# Reading a minibinder interface with Methylesterase 10

The target, Methylesterase 10 from Arabidopsis thaliana: MTYQKQYQMQTHHMQQQQLHHFVFVHGSCHGAWCWFKLAAKLKLDGHRVTAIDLGGSGVDTRQLHEVRLVSAYLEPLMSFMESLPENEKVVLVGHSYGGIGTSLAMERFPTKVSVGIFLSAYMPHHDSPPAVLIQEYFTRLPEGFAMDCEFTFEEGLEHPPSSVLFGTSFLKEKAYSNCQLEDLELAMALMKPSWLYTKEMGGEDLITKERYGSGKRVFIVCEGDNVVPEEIQKWMISNYEPHEVKRIEEAGHMAMLTKPHELSQLLQEIAAKYN

The starting minibinder, 77 residues long: MKTRAERIAEYRELLREVREELAASGNDDFDLDALAKNKNFRFGFLGDPDPDDDDDPLDVLFRIIKKIFRTFYGPDD

The two are predicted to dock like this:
């Protein structure tokens, strides 16, 4: 790199003027690995990035039976948020089911989150248990939706499924339908089952108006999402209107893989606005 | 509009039929994990019994999942 190019890079960086700390929360069966393209782009622009592996996810070594409680599942996120100094704020980004973890983190650490970003994610109303949102999601899905997904019923058939593992056909045709083959192959290699935690999400006062409800929220609509269809995204937005709604065209479910440049730019714009 | 009690009664009848189907297939107890793994198993009572339809056992399982949510966690009205 010549001195001229290095100087121009430094000048451009200073003209952007604000650096942020982005914290990413993956959805069911995923892990921190799914954010790799987006993390690289944001780090190149000088931001801090923390991509969480929730309990039993990604490189976390706990097995499924060791994270039966949602507290064990969310422990890596909650411990990270607790470790932040009280005067530091992060941009907290949840994807898909990761919106539940995002919401609970905003409830526990409202002063440490400048904005919660819901990337085609579960965004519960502060006045209802998150289980209601999980119920609405499943009941609104079309026939044939689940394909080869594997479900378990450890509490029997008068309770929702306990855990899920996305199937190869479901990944190819729905979750990764517009992703490059390399992204699909990586996902198939790294997928792990996860609990749904529906019973625990039925508890009272898990999220409140005064804490989660006082936070700033932006919903990013992922057009073409075949896992959280746009109709369900719109329903969540109308059910609990966020401060802003943004859109990514032709995103599919895995926008961090299909549209990493557009998503990185959008996240930086949101971060600057809700600083 | 069905009451919650009526939905539960209907659902329990559906479960009884599923258990009978599983027993006839050689399963000793009702187990949706076994259903999800056994692509040859069919539940004619869960949907249209069209013999030309590709009733994947996993699609049948998903219909049961949606029924659980509507029955036990859905609105009463």

The site combines a target helix bearing Q135, F138 and T139, a strand bearing F151, and loops that include L141 to D148 and F153 to P161. Much of it is nonpolar, with acidic side chains at E143, D148 and E158. The binder lays helix 4 across this surface, while helices 1 and 2 meet the loop around target L157.

Each binding verdict rests on a rating of a predicted interface, so structures and outcomes alike are computed, not measured. Every round modifies the parent, meaning the best design so far, and all substitutions are in the binder.

## Round 1: I68M

Binder I68, on helix 4, rests against target F153, L157, H159 and P160. Replacing it with methionine is predicted to weaken binding greatly, and the parent stays. The variant has no reliable bound pose. Since methionine is also nonpolar, the loop may need the compact, branched shape of isoleucine.

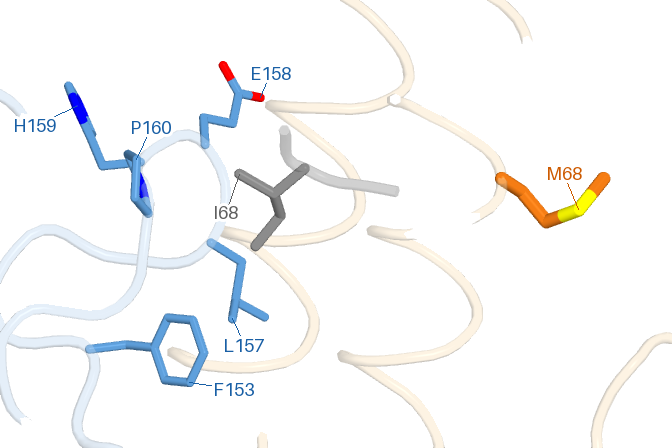
I68M is overlaid on the parent's pose, with the old side chain gray, the new one orange, and target F153, L157, H159 and P160 blue. Each close-up shows one of several predicted models, with close polar atoms joined by dashes; the text counts only contacts that most of the models share.

## Round 2: I68E

The same isoleucine, lying against the loop around target P160, now becomes glutamate. This variant is expected to be a much weaker binder and is dropped. Its placement is again uncertain. Burying a charge is costly, but both replacements also lack isoleucine's branching near the backbone, so shape may be the shared problem.

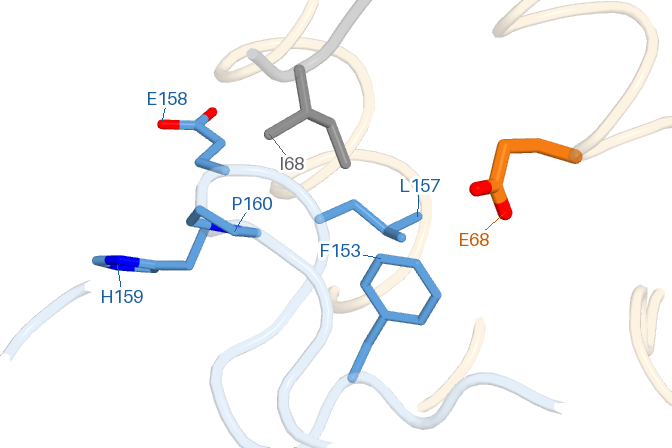
I68E is overlaid on the parent's pose beside target F153 and L157 to P160.

## Round 3: A36V and L58R

Binder A36, on helix 2, has no consistent target partner, while L58, on helix 4, lies against target M147 and D148. Together, valine at 36 and arginine at 58 are predicted to strengthen binding, and both are carried forward.

V36 reaches target L157, whereas R58 only grazes M147. Elsewhere, binder K39 meets target E154, and binder D48 hydrogen-bonds to target S169, although it also approaches the like charge of target D148. The added nonpolar contact may help, but neither substitution can be credited separately.

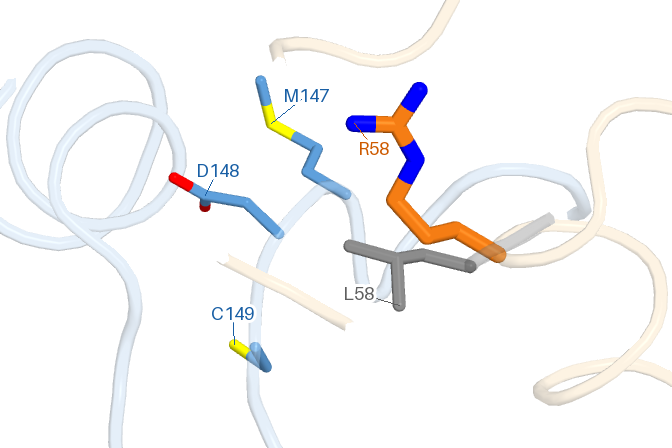
L58R is shown with target M147, D148 and C149.

## Round 4: F43R

Arginine replaces binder F43, a helix 3 residue with no persistent target contact. The result is expected to be a far weaker binder, so phenylalanine stays. No dependable complex emerges, and direct contacts do not explain the loss. The ring may instead support the binder's own fold.

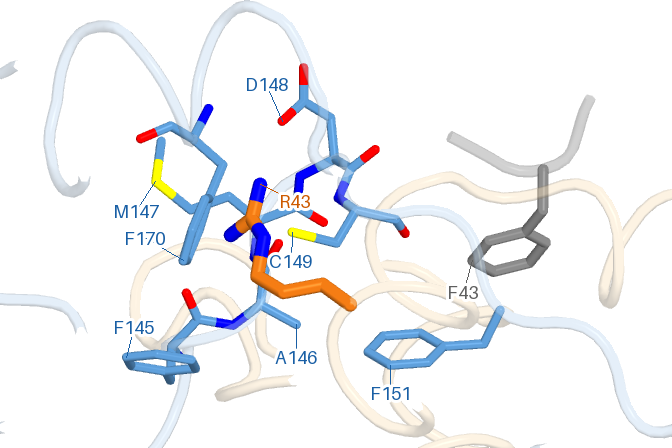
F43R is superimposed on the parent's pose near target F145 to C149, F151 and F170.

## Round 5: K66R

In this parent, binder K66 on helix 4 touches target T139 and hydrogen-bonds to the backbone of L141. Arginine here is predicted to weaken binding and is not kept.

R66 retains the hydrogen bond and forms a salt bridge with target E143, but leaves T139. Binder Y73 gains a backbone hydrogen bond with target Q135 and loses contact with A131. The bulkier arginine may shift the helix, costing more in packing than the new polar contacts repay.

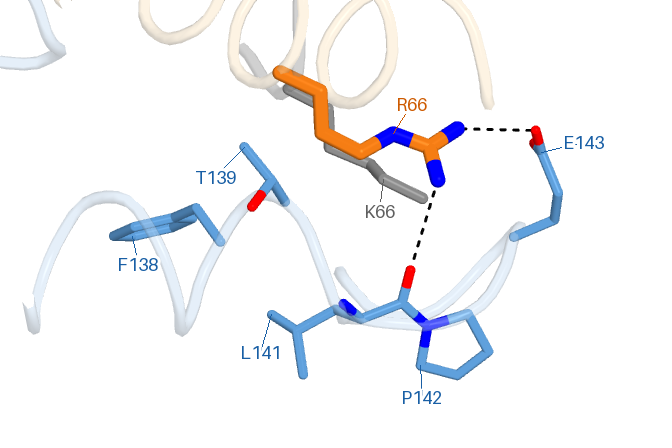
K66R appears among target F138, T139, L141, P142 and E143.

## Round 6: F41R and F62Y

Binder F41, on helix 3, only brushes target T152, while F62, on helix 4, nestles among target F138, L141, F145 and A146. Changing them to arginine and tyrosine, respectively, is predicted to weaken binding sharply. The parent stands.

The variant cannot be placed with confidence. Arginine might disturb helix 3, or the tyrosine hydroxyl might suit the nonpolar pocket poorly, and this round cannot separate the two.

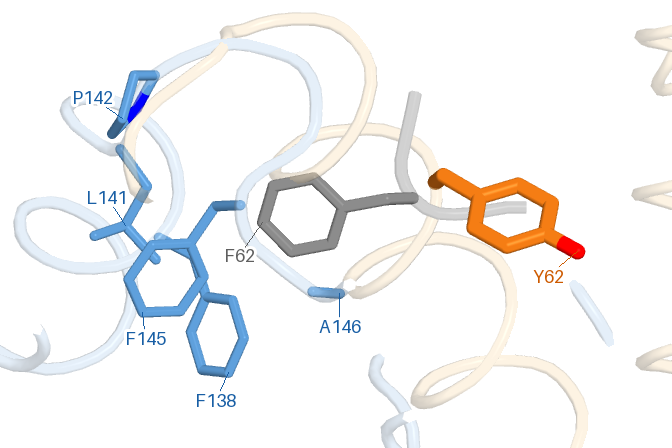
F62Y is laid onto the parent's pose with target F138, L141, F145 and A146.

## Round 7: G44R and K66F

Binder G44, on helix 3, lightly contacts target D148 and E150, and becomes arginine. K66, which engages target T139 and the L141 backbone, becomes phenylalanine. The double variant is expected to be a much weaker binder, and neither change is retained.

There is no trustworthy pose to inspect. Phenylalanine cannot donate lysine's hydrogen bond and, like arginine at 66, may be too bulky. Crowding at position 44 could equally be responsible.

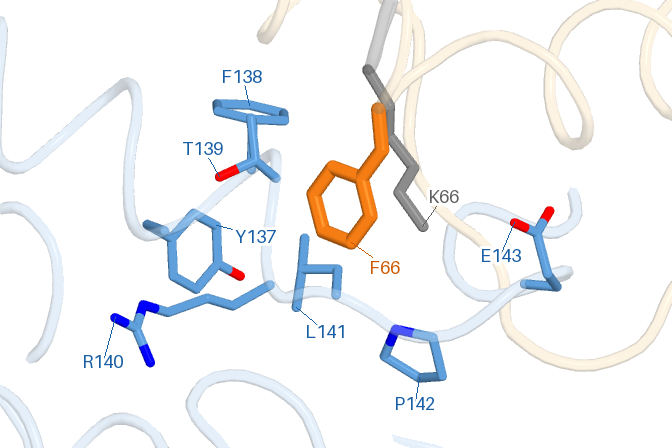
K66F is overlaid on the parent's pose along target Y137 to E143.

## Round 8: D33N

Binder D33, on helix 2, makes no lasting contact with the target. Substituting its neutral counterpart, asparagine, is predicted to strengthen binding, and this variant becomes the parent.

N33 hydrogen-bonds to the backbone of target F151. Binder F30, L32 and R58 gain packing against target L157, F153 and M147, respectively. Binder V36 and K39 lose their round 3 contacts, and binder D48 no longer sits near target D148. An amide can donate a hydrogen bond where a carboxylate cannot, which may help reseat this side of the binder.

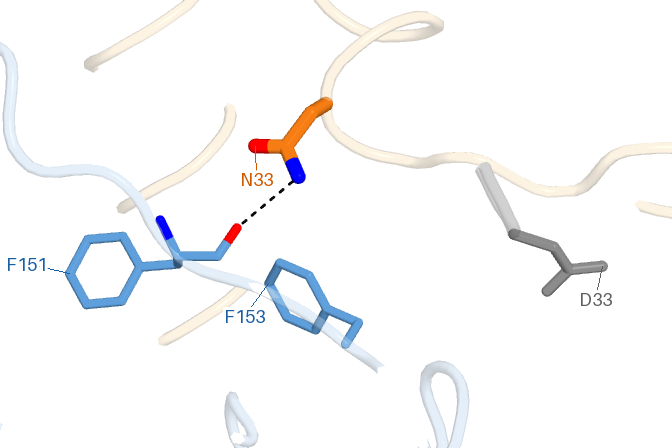
D33N is shown with target F151 and F153, the earlier binder laid onto the variant's pose.

## Round 9: F72K and G74T

Lysine replaces binder F72, which leans on target E158 from helix 4, and threonine replaces G74, a loop residue that skims target Q135. The pair is predicted to weaken binding severely and is discarded.

The bound arrangement is unresolved, so nothing shows lysine pairing with E158. Losing the ring's packing or glycine's flexibility could each account for the result.

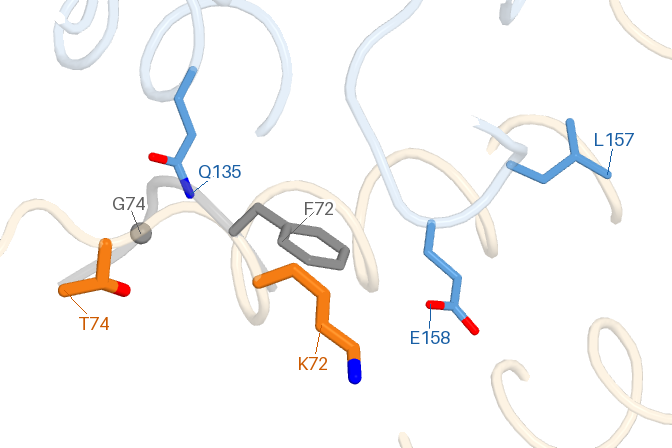
F72K and G74T appear with target Q135, L157 and E158.

## Round 10: I65V

Binder I65 sits midway along helix 4, against target F138, F151, F153 and P161. With valine there, the design is expected to be a weaker binder, so isoleucine remains. V65 reaches all the same partners. Being one carbon smaller, it probably fills the space between them less snugly.

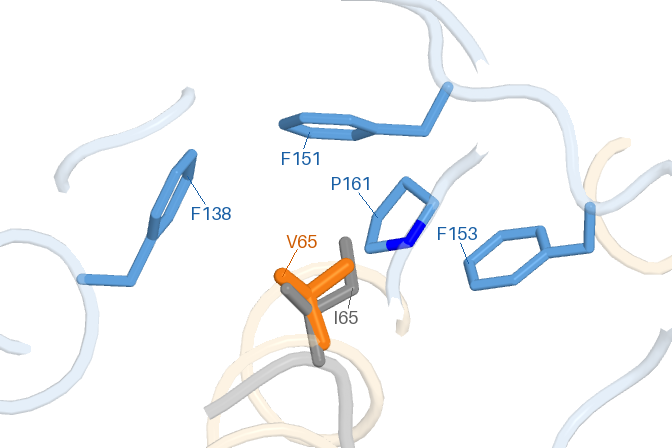
I65V is shown among target F138, F151, F153 and P161.

## Round 11: F62Y

Tyrosine alone now replaces binder F62, which in this parent contacts target F138, L141, F145, A146 and F151. The substitution is predicted to weaken binding greatly and is rejected.

No convincing pose results. The pocket probably offers the hydroxyl neither room nor a hydrogen-bond partner. F62Y could therefore have sufficed for the loss in round 6, though the effect of F41R remains unknown.

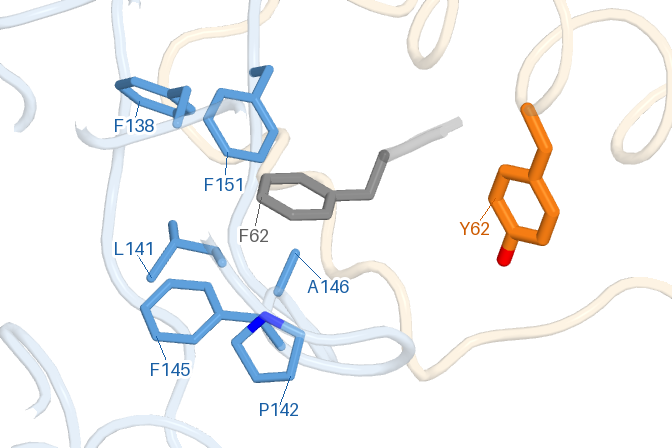
F62Y is superimposed on the parent's pose with target F138, L141, F145, A146 and F151.

## Round 12: F62R and I65L

Binder F62 and I65, neighbours on one face of helix 4, share target F138 and F151 as partners. With arginine at 62 and leucine at 65, the design is expected to be a far weaker binder, and the parent is kept.

Its position on the target is uncertain. Arginine, like tyrosine, would bring a polar group into a nonpolar pocket, but leucine's different branching may also contribute.

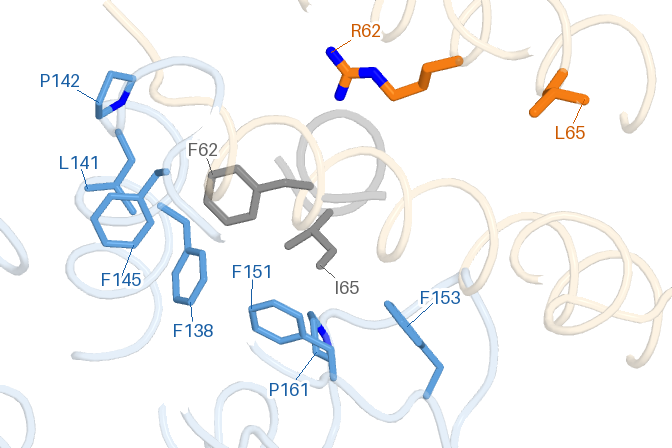
F62R and I65L are overlaid on the parent's pose near target F138, F145, F151, F153 and P161.

## Round 13: R63D

Binder R63, on helix 4, forms a salt bridge with target E143. Reversing its charge with aspartate is predicted to weaken binding markedly, so arginine stays. Although no reliable complex is available, the likely cause is that attraction to E143 turns into repulsion.

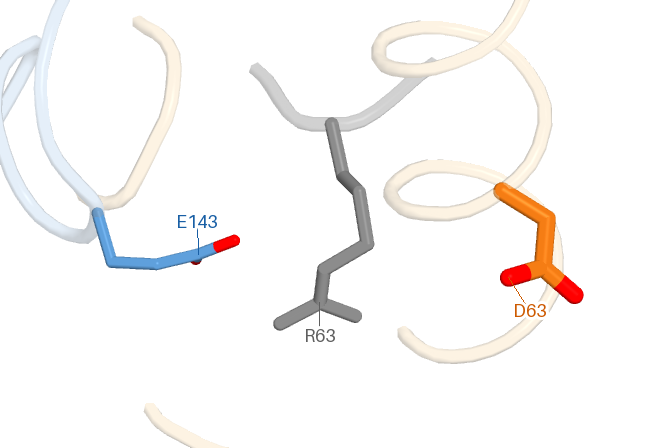
R63D is laid onto the parent's pose beside target E143.

## Round 14: A24E

Binder A24, on helix 1, has no regular target contact and becomes glutamate. The variant is expected to be a stronger binder and takes over as parent.

E24 also lacks a steady partner, and binder I68 loses its contact with target L157, so the contacts do not explain the gain. An effect on the binder's own helix or charge distribution is possible.

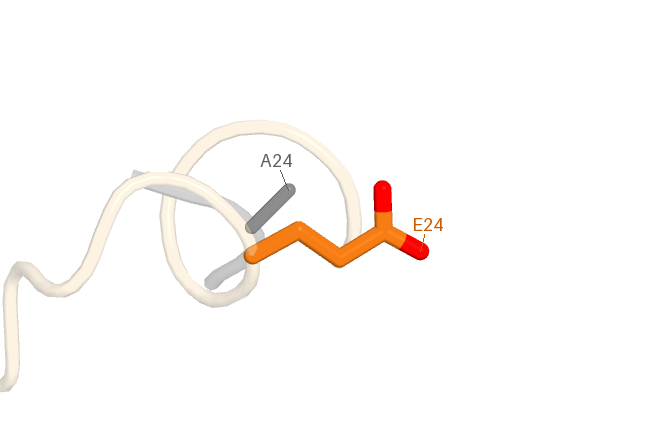
A24E is shown with no target residue close enough to draw.

## Round 15: Y73N

Binder Y73, at the end of helix 4, spreads across target A131, Q135, P160 and T198. Asparagine in its place is predicted to weaken binding drastically, and tyrosine is retained. The variant finds no well-defined pose, plausibly because a short amide cannot cover the surface that the ring spans.

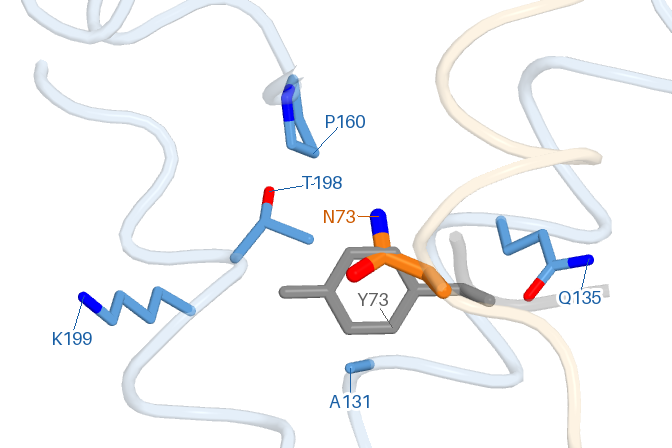
Y73N appears with target A131, Q135, P160, T198 and K199.

## The final design

The best design is the round 14 variant, carrying A24E, D33N, A36V and L58R. It is expected to be a much stronger binder than the start, and its interface is predicted with confidence.

Its sequence: MKTRAERIAEYRELLREVREELAESGNDDFDLNALVKNKNFRFGFLGDPDPDDDDDPRDVLFRIIKKIFRTFYGPDD

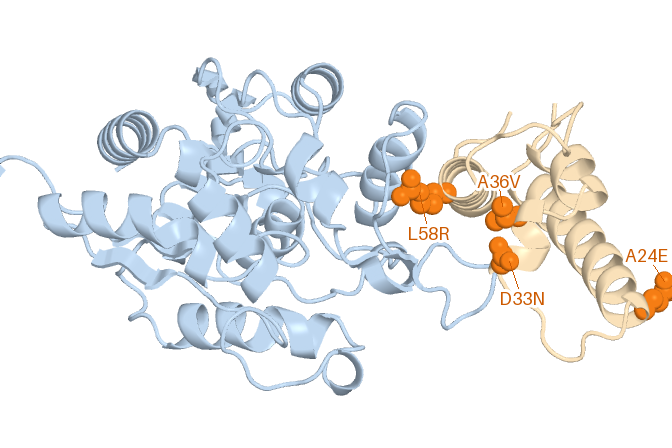
The whole final complex shows the target in pale blue and the binder in pale orange, with side chains that differ from the start as orange spheres.

## What this target wants

The predictions favor a closely fitted, largely nonpolar face on binder helix 4. They prefer phenylalanine at 62 for the pocket around target F138 and F145, isoleucine at 65 and 68 against F151, F153 and the H159 to P161 loop, and tyrosine at 73 near Q135. Binder F69 and F72 extend this face, though F69 is untested and F72 changes only in a pair. Alongside it, the favored residues are lysine at 66, reaching the target L141 backbone, and arginine at 63, opposite target E143.

Binder Y11, L15, L32 and L35 surround target L157, and binder R12 pairs with target E158, all without being varied. The predicted gains come from the periphery: asparagine at 33 beside the target F151 backbone, valine at 36 together with arginine at 58, and glutamate at 24.

The predictions argue against adding polar groups to the nonpolar face, shrinking or reshaping its side chains, or placing an acid opposite target E143. They also favor keeping binder F43, a reminder that a residue without steady target contacts is not necessarily free to change.